Designing an antibody Fv against a Flavobacteriales polyketide cyclase

How can an antibody cover a greasy helix while satisfying the polar groups beside it? This site on a Flavobacteriales polyketide cyclase sets helical proline, isoleucine, leucine and valine next to strands and loops whose backbone and polar side chains need hydrogen-bond partners if buried.

Target sequence: MMLKIISDKISIRSNALDCLEYLSNLNNYKNLFPLEKINNWESSTEHCKFSIQNTYTLDIKKQGLESNSIYLVSAEKSPFRFKIKVEIHEKDSLNCIAQITCDANVNPILKVLVGKPLNELFNYMANNIEKAILLE

Starting antibody: VH: EVQLQQSGPELVKPGASVKISCKTSGYTFTSYVNYWVKQSLGKSLEWIGGNLGGIGPSTYKQFFKGKATLTVDKSSSTAYMELRSLTSEDSAVYYCARDGDEYISVMEFWGQGTSVTVSS VL: DIVMTQSQKFMSTSVGDRVSVTCKSSQNIDNKVAWYQQKPGQSPKALIYSANTRLSGVPDHFTGSGSGTDFTLTISNVQSADLAEYFCQQSYTAVFTFGGGTKLEIK

Backbone model:
Amino acid sequence: MMLKIISDKISIRSNALDCLEYLSNLNNYKNLFPLEKINNWESSTEHCKFSIQNTYTLDIKKQGLESNSIYLVSAEKSPFRFKIKVEIHEKDSLNCIAQITCDANVNPILKVLVGKPLNELFNYMANNIEKAILLE
Amino acid sequence: EVQLQQSGPELVKPGASVKISCKTSGYTFTSYVNYWVKQSLGKSLEWIGGNLGGIGPSTYKQFFKGKATLTVDKSSSTAYMELRSLTSEDSAVYYCARDGDEYISVMEFWGQGTSVTVSS
Amino acid sequence: DIVMTQSQKFMSTSVGDRVSVTCKSSQNIDNKVAWYQQKPGQSPKALIYSANTRLSGVPDHFTGSGSGTDFTLTISNVQSADLAEYFCQQSYTAVFTFGGGTKLEIK
């Protein structure tokens, strides 16, 4: 059974190339989360793994890149299989638009249990891209 | 080896509450869905509800909302079910169970059961 | 909620026979059926999921079949150890439901 999550489209005050470069390094994803709510962070340029406070572990690896998109997939320690697409579209030379989508293969009970938390997570991530880039 | 060990039998009076524990071992507790099932003497199985270990929200069959409360303690890999306002209709064996790998929606591993007897 | 009906509450058979336990759902549930065996005094044991897939360690004389609304657990060459109650269960919705059970008696 497929759970599909689509974040809001978020305007970012960064050119698309810089935004894509930042988000192509999974070490940088730590900056997309509320740090007080995540534990046991591990990462590399190709991988990140962390536990959400008093919930499950997300284990994520890079699957591929396209000109406007970063493709991520669930790795071994994730509780279910999912694919994530991070889209960055140029708005003008100084600005881009980001959107995160997730497709998860879950049973009906798991969809009920994780659907809302995952929707909130991906919207939070999208909304924090600009802030994370500015900290560099 | 996967094991689900439930707390012992309960003999209680009407109106009381009981909290049944299900201590797990042999697997990553937070990666699997926990289920609870009721079986009255000589009767079929009734699914009560479930949760993903470590996720706060639980889901329930409508009949059991308000009767059962499902919680977890991640630090001890233990699932709990509290039954409140007990009546003789709550007398049953209660099971905890774990979903199969990759969430195939089968109760692959079961606890030994906890007998609850409500007597006047 | 989806009602799972096992119309035969009791079935008598002999060692070596072939017996079929049936289960009917109140709506189309594709192949989202599991079968359980419960021997007296024991916890249920999962046999079959996705209508026809045996779990590891389940003998091959248990077979599951069906789709949509009609499902069957077939026990071929029945053995005395197959004395048990058998339950179907649907997982098509987020509220699992079981059939009423079928007790298999060996003569």
């Amino acid at each position: 059974m497929m759970l599909k999550i689509i974040s809001d489209k978020i305007s970012i005050r960064s050119n698309a190339l810089d935004c894509l470069e930042y988000l192509s390094n999974l070490n940088n994803y730590k900056n997309l989360f509320p740090l007080e709510k995540i534990n046991n962070w591990e990462s590399s340029t190709e991988h990140c793994k962390f536990s959400i406070q008093n919930t499950y572990t997300l284990d994520i690896k890079k699957q591929g890149l396209e000109s406007n998109s970063i493709y991520l997939v669930s790795a071994e320690k994730s509780p279910f299989r999912f694919k994530i697409k991070v889209e960055i579209h140029e708005k003008d030379s100084l600005n881009c638009i980001a959107q995160i989508t997730c497709d998860a293969n879950v049973n009906p009970i798991l969809k009920v249990l994780v659907g809302k938390p995952l929707n909130e997570l991906f919207n939070y991530m999208a909304n924090n891209i600009e802030k994370a880039i500015l900290l560099e | 080896e996967v094991q689900l060990q439930q707390s012992g039998p309960e003999l209680v009076k009407p109106g009381a509450s009981v909290k049944i524990s299900c201590k797990t071992s042999g697997y990553t507790f937070t990666s699997y869905v926990n289920y609870w099932v009721k079986q009255s003497l000589g009767k079929s199985l009734e699914w009560i509800g479930g949760n993903l270990g470590g996720i706060g929200p639980s889901t329930y069959k409508q009949f059991f909302k308000g009767k059962a409360t499902l919680t977890v303690d991640k630090s001890s890999s233990t699932a709990y079910m509290e039954l409140r306002s007990l009546t003789s209709e709550d007398s049953a064996v209660y099971y905890c169970a774990r979903d199969g790998d990759e969430y195939i929606s089968v109760m692959e591993f079961w606890g030994q059961g906890t007998s609850v007897t409500v007597s006047s | 909620d989806i009602v799972m009906t096992q119309s035969q509450k009791f079935m008598s058979t002999s060692v070596g026979d072939r017996v079929s336990v049936t289960c009917k759902s109140s709506q189309n549930i594709d192949n989202k059926v599991a079968w359980y065996q419960q021997k007296p005094g024991q916890s249920p044991k999962a046999l079959i999921y996705s209508a026809n897939t045996r779990l590891s360690g389940v003998p091959d004389h248990f077979t599951g079949s069906g789709s949509g609304t009609d499902f069957t657990l077939t026990i071929s060459n029945v053995q005395s150890a197959d004395l048990a109650e058998y339950f179907c269960q649907q997982s098509y919705t987020a509220v699992f439901t079981f059939g009423g059970g079928t007790k298999l008696e060996i003569k």

All structures here are computed, and every statement about binding is inferred from them, with nothing measured. Antibody residues are marked HC (heavy chain) or LC (light chain), unmarked residues belong to the target, and numbering is sequential along each chain. Each mutant is made from, and compared with, the template, meaning the best design so far.

Mutant 1. What follows from HC I55→H and LC F96→Y, where the CDR-H2 isoleucine rests against Y56 and the CDR-L3 phenylalanine against I109? Prediction: Binding is stronger in the model, and both changes enter the template. The histidine keeps Y56, adds T57 and P79, and hydrogen-bonds to the T57 backbone, while the tyrosine stays on I109. A ring that both packs and hydrogen-bonds plausibly suits this strand, though neither change is tested alone.

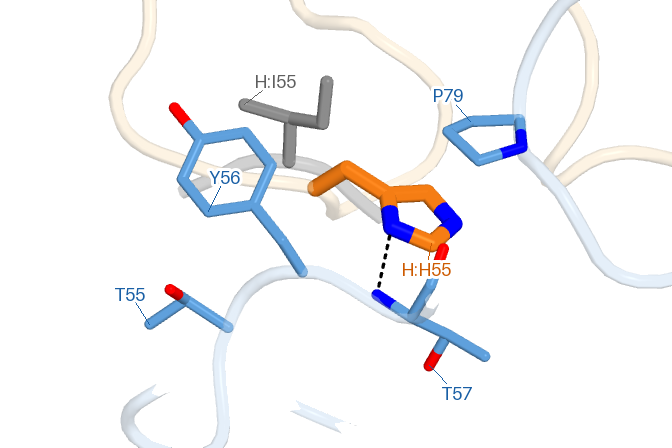
HC I55→H near T55, Y56, T57 and P79, with the old side chain gray (overlaid on the new pose), the new one orange and target residues blue. Each close-up shows one of several predicted models, with close polar atoms joined by dashes; a bond that most other predictions lack is treated as absent in the text.

Mutant 2. HC S31 in CDR-H1 grazes S78 and P79, while LC A94 in CDR-L3 lies against P108 and V112. What do HC S31→N and LC A94→S do? Prediction: The pair is tolerated without gain, so the template stays. The asparagine adds only a faint contact with E76, and the serine keeps both partners, probably because it is nearly as small as alanine.

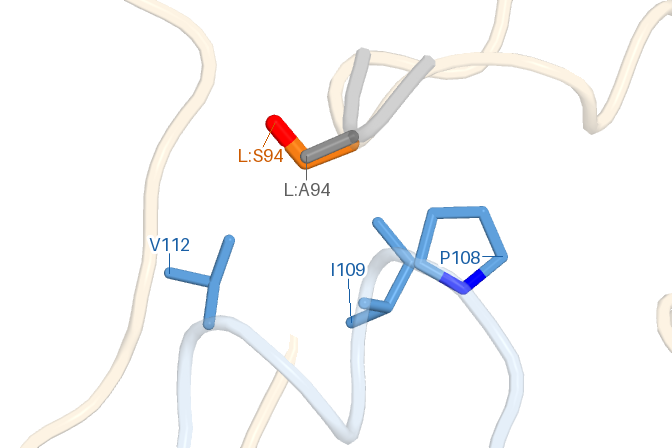
LC A94→S beside P108, I109 and V112.

Mutant 3. What if HC S31→N and LC A94→S are joined by HC E102→D, shortening a CDR-H3 glutamate that just reaches R81? Prediction: The ranking is about the same, and nothing is carried forward. The aspartate brushes N105, the serine loses V112, HC Y103 gains V106 and HC V33 loses L110. These small exchanges may cancel out.

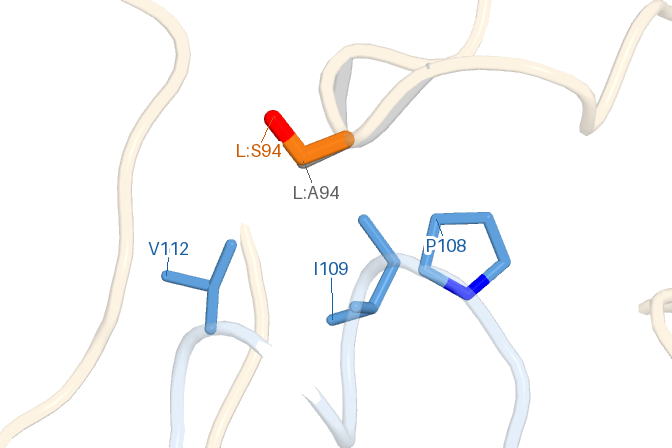
LC A94→S with P108, I109 and V112.

Mutant 4. HC P57 in CDR-H2 skims Y56 and L113, and LC Y96 leans on I109. How do HC P57→T and LC Y96→W fare? Prediction: The modelled interface deteriorates. Tryptophan still meets I109, but HC H55 loses Y56 and its hydrogen bond to T57. Either the bulkier ring or the loss of proline's rigidity could unsettle the fit.

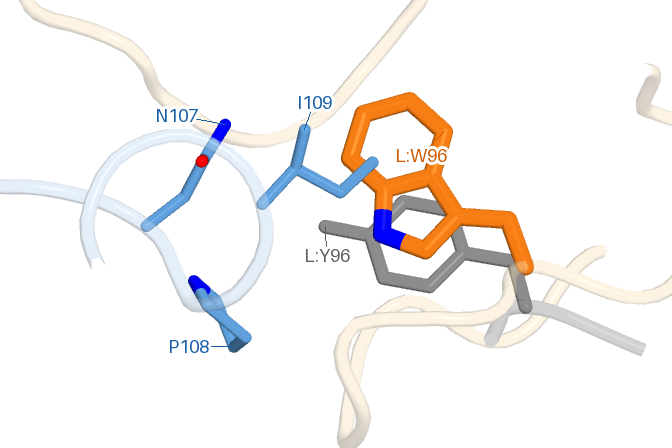
LC Y96→W near N107, P108 and I109.

Mutant 5. HC L52 in CDR-H2 contacts P79 and L110, HC D99 in CDR-H3 hydrogen-bonds to N107, and LC A94 meets P108 and V112. What comes of HC L52→F, HC D99→Y and LC A94→V? Prediction: The mutant ranks far worse and cannot be placed reliably on the target. Enlarging three contact residues while removing a hydrogen-bonding carboxylate may spoil both shape and polarity.

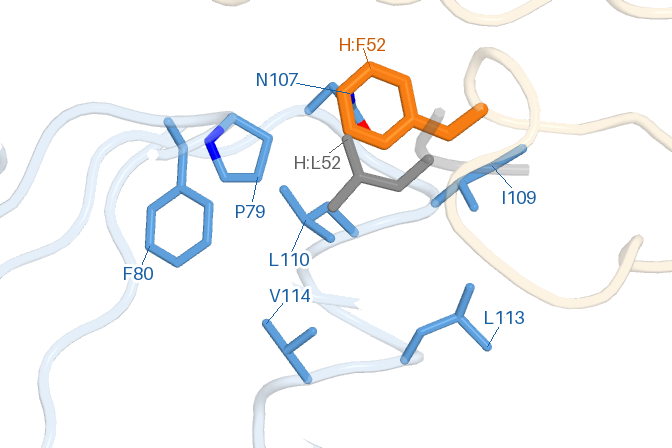
HC L52→F among P79, F80, L110 and L113.

Mutant 6. What about HC T59→K and HC E102→W, where the CDR-H2 threonine sits against L113 and the glutamate grazes R81? Prediction: Computed affinity decreases. The tryptophan contacts Y56, P79, F80, V106, L110 and V114, and its backbone hydrogen-bonds to N107. However, the pose shifts, the lysine hardly reaches the helix, and HC H55 loses T57. Extensive packing in one place apparently fails to repay losses elsewhere.

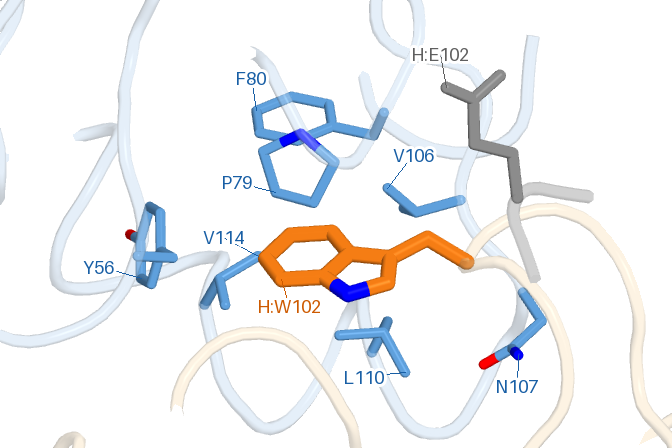
HC E102→W among Y56, P79, F80, N107 and L110, with the old binder overlaid on the new pose.

Mutant 7. HC N51 in CDR-H2 and LC S91 in CDR-L3 lightly touch L113 and P108 respectively, and LC Y96 rests on I109. How do HC N51→Y, LC S91→T and LC Y96→D compare? Prediction: Modelled binding is much weaker, with no dependable pose. A likely contributor is the charged aspartate, which is costly to bury against isoleucine.

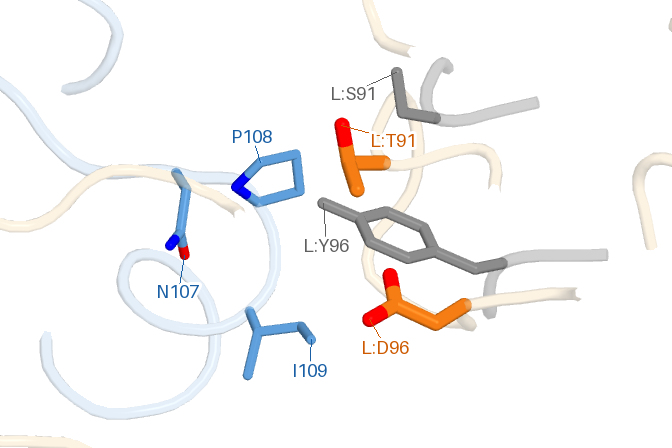
LC Y96→D and LC S91→T near N107, P108 and I109.

Mutant 8. What happens with HC G56→A in CDR-H2 and HC Y103→V in CDR-H3, given that the glycine only brushes T55 and Y56, and the tyrosine N105? Prediction: The modelled interface deteriorates sharply. The alanine grazes N54, the valine finds no consistent partner, and HC H55 trades T57 and P79 for T55. Residues with little direct contact may still shape their loops.

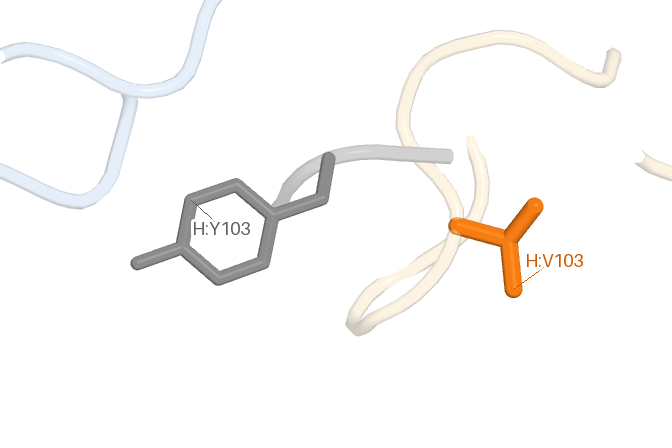
HC Y103→V, with the old binder overlaid on the new pose and no target residue near enough to draw.

Mutant 9. HC S31 lies at the fringe of S78 and P79, and LC S91 at the fringe of P108. What do HC S31→N and LC S91→L bring? Prediction: Computed affinity increases, and both changes join the template. Both new side chains remain marginal contacts, but LC Y96 gains P108 and HC Y103 gains V106, while LC A94 loses V112. Since earlier mutants carrying this asparagine are neutral, the leucine may be helping by bracing its neighbours, though it is not isolated.

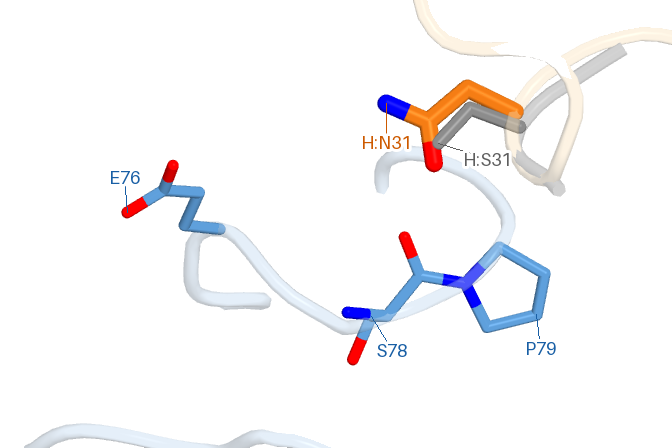
HC S31→N beside E76, S78 and P79.

Mutant 10. HC H55 contacts Y56, T57 and P79, with a hydrogen bond to the T57 backbone, and LC Y96 covers P108 and I109. What is the effect of HC H55→L and LC Y96→F? Prediction: The pair is expected to be very damaging. Leucine lies against T55 and L113, phenylalanine keeps only I109, and HC Y103 loses F80, V106 and a hydrogen bond to the P79 backbone. Removing both polar groups may let the loops settle less favorably.

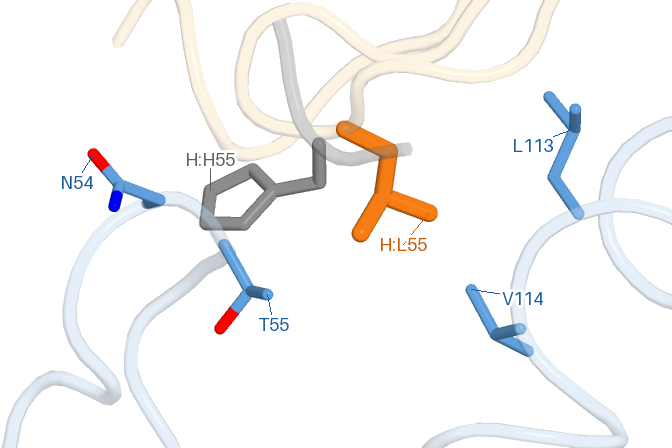
HC H55→L near N54, T55, L113 and V114, with the old binder overlaid on the new pose.

Mutant 11. What if HC H55→L, at that same strand contact, comes with LC A94→M, replacing an alanine against P108? Prediction: This ranks far worse, and no trustworthy pose emerges. Methionine may be too long for the space beside the helix, but there are no contacts to confirm it.

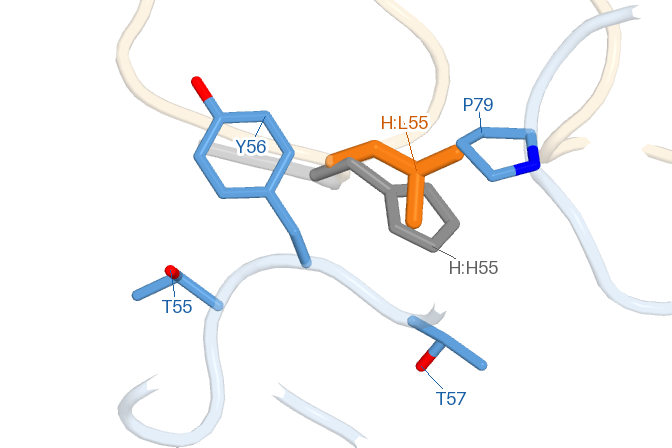
HC H55→L near T55, Y56, T57 and P79, with the mutant overlaid on the template's pose.

Mutant 12. LC L91 grazes P108, while LC Y96 covers P108 and I109. Where do LC L91→I and LC Y96→G lead? Prediction: Modelled affinity decreases steeply, and the antibody's placement is uncertain. Glycine removes the whole ring, probably leaving a gap over the hydrophobic helix.

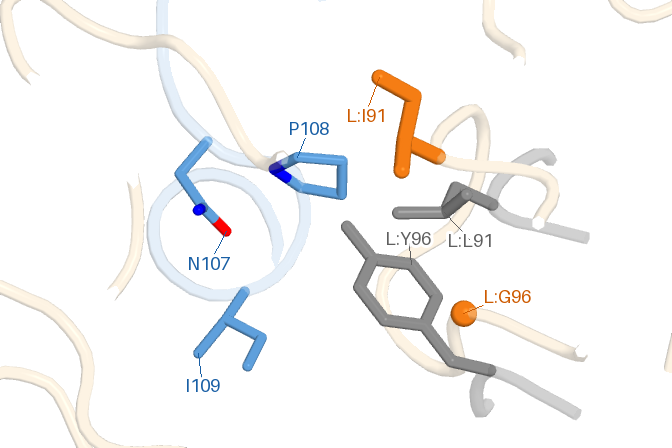
LC Y96→G and LC L91→I beside N107, P108 and I109.

Mutant 13. How do HC G50→D and HC D99→L fare, where the CDR-H2 glycine skims L113 and the aspartate hydrogen-bonds to N107? Prediction: Computed binding is far weaker, without a reliable pose. The chemistry looks mismatched twice, with a charge introduced near L113 and a hydrocarbon offered to the N107 amide.

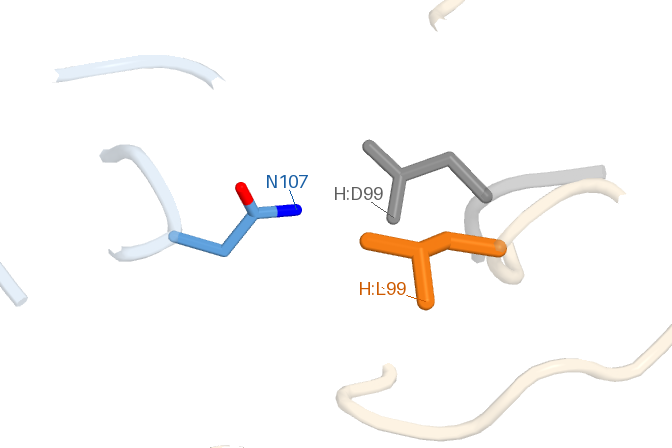
HC D99→L beside N107, with the mutant overlaid on the template's pose.

Mutant 14. HC T30 in CDR-H1 just reaches P79, and LC Y96 rests on P108 and I109. What results from HC T30→V and LC Y96→F? Prediction: The mutant ranks much worse. Valine brushes T55 and Y56, phenylalanine loses P108, and HC H55 loses Y56 and its hydrogen bond to T57. Each change removes a hydroxyl that has no direct bond to the target, so the effect may be indirect.

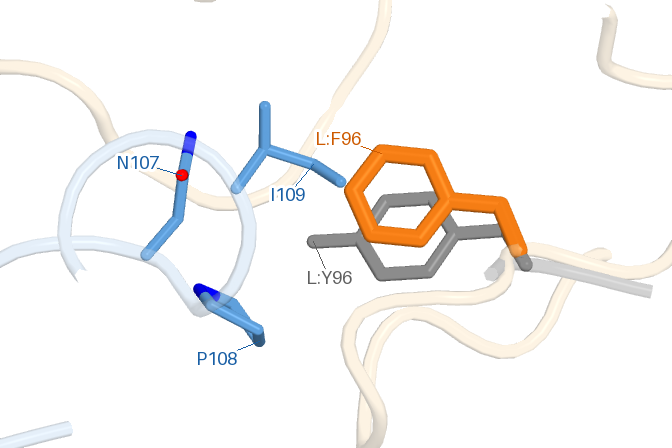
LC Y96→F near N107, P108 and I109.

Mutant 15. With HC L52 against P79 and L110, and HC D99 bonded to N107, what do HC L52→F and HC D99→K do? Prediction: They are expected to be severely damaging, and the model settles on no clear pose. Charge reversal beside N107, crowding by the ring, or both could be responsible.

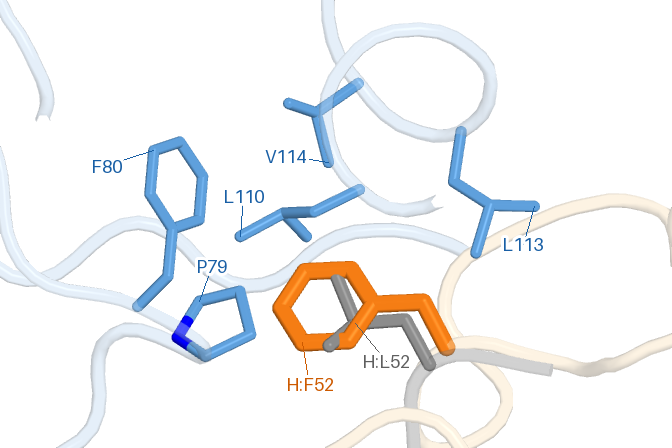
HC L52→F near P79, F80, L110 and L113, with the mutant overlaid on the template's pose.

Mutant 16. HC V33 in CDR-H1 contacts L110 and L113, and HC L52 bridges P79 and L110. What about HC V33→I and HC L52→M? Prediction: Modelled binding is weaker. Isoleucine adds I109, methionine swaps P79 for L113, and HC E102 forms a salt bridge with R81, but HC H55 loses T57 and P79. Larger or longer side chains on the helix may pull CDR-H2 off the strand.

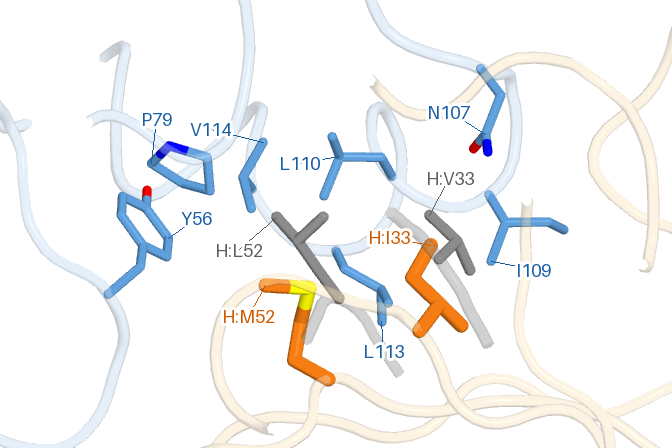
HC L52→M and HC V33→I among P79, I109, L110 and L113.

Mutant 17. HC H55 engages Y56, T57 and P79, HC G56 shares a backbone hydrogen bond with T55, and LC A94 meets P108. What follows from HC H55→L, HC G56→D and LC A94→S? Prediction: The modelled interface improves, and all three changes are kept. Leucine rests on T55, serine retains P108, and aspartate has no consistent target partner. HC T30 now hydrogen-bonds to the backbones of T55 and Y56. CDR-H1 seems to take over the histidine's hold on the strand, which could explain the contrast with mutants 10 and 11, although no single change can be credited.

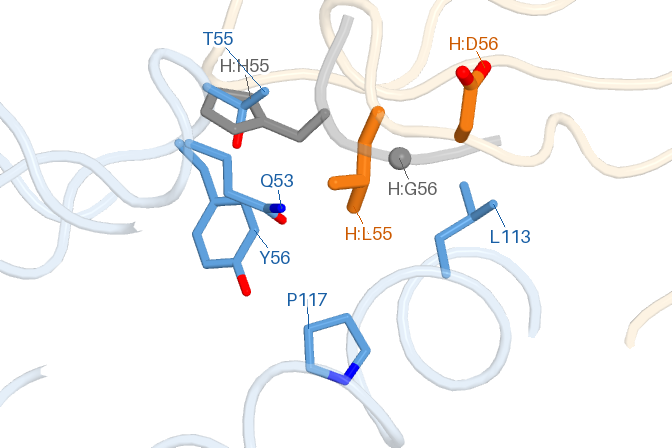
HC H55→L and HC G56→D near Q53, T55, Y56 and L113, with the old binder overlaid on the new pose.

Mutant 17 is the best design overall, ranking far better than the start with a confidently predicted interface. Its net changes are HC S31→N, HC I55→L, HC G56→D, LC S91→L, LC A94→S and LC F96→Y.

Final antibody: VH: EVQLQQSGPELVKPGASVKISCKTSGYTFTNYVNYWVKQSLGKSLEWIGGNLGGLDPSTYKQFFKGKATLTVDKSSSTAYMELRSLTSEDSAVYYCARDGDEYISVMEFWGQGTSVTVSS VL: DIVMTQSQKFMSTSVGDRVSVTCKSSQNIDNKVAWYQQKPGQSPKALIYSANTRLSGVPDHFTGSGSGTDFTLTISNVQSADLAEYFCQQLYTSVYTFGGGTKLEIK

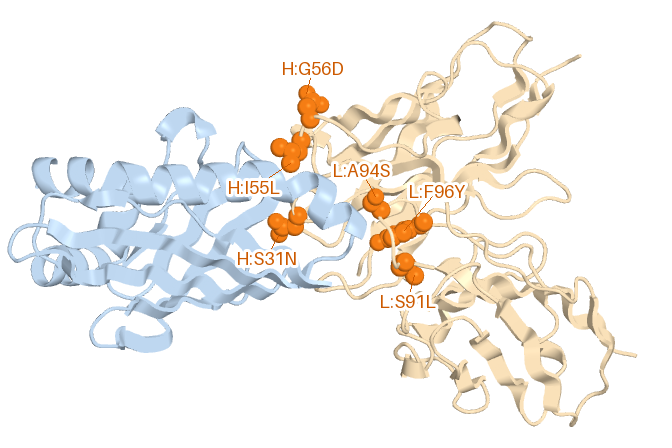
The final complex, with the target pale blue, the binder pale orange and side chains that differ from the start as orange spheres.

What does this target want from a binder? The predictions favor hydrophobic cover for the helix, with HC Y35, HC W47 and LC Y96 on I109, HC V33 and HC T59 on L113, and HC Y103 spanning L110 and the loop residue P79. A small alanine or serine at LC 94 suits P108.

They also favor polar partners around that core. HC D99 and HC Y35 hydrogen-bond to N107, and HC E102 pairs with R81. The backbone from N54 to T57 is held by HC K74, HC T30 and HC N31 in the final design, while HC H55 offers another way to reach T57.

Because changes always come in combination, the cautions are inferences. Every mutant that replaces LC Y96, HC D99 or HC L52 ranks worse, so the predictions favor keeping tyrosine, aspartate and leucine there. They also argue against acidic side chains facing the hydrophobic helix, and against added bulk that wins packing at the cost of hydrogen bonds to the strand.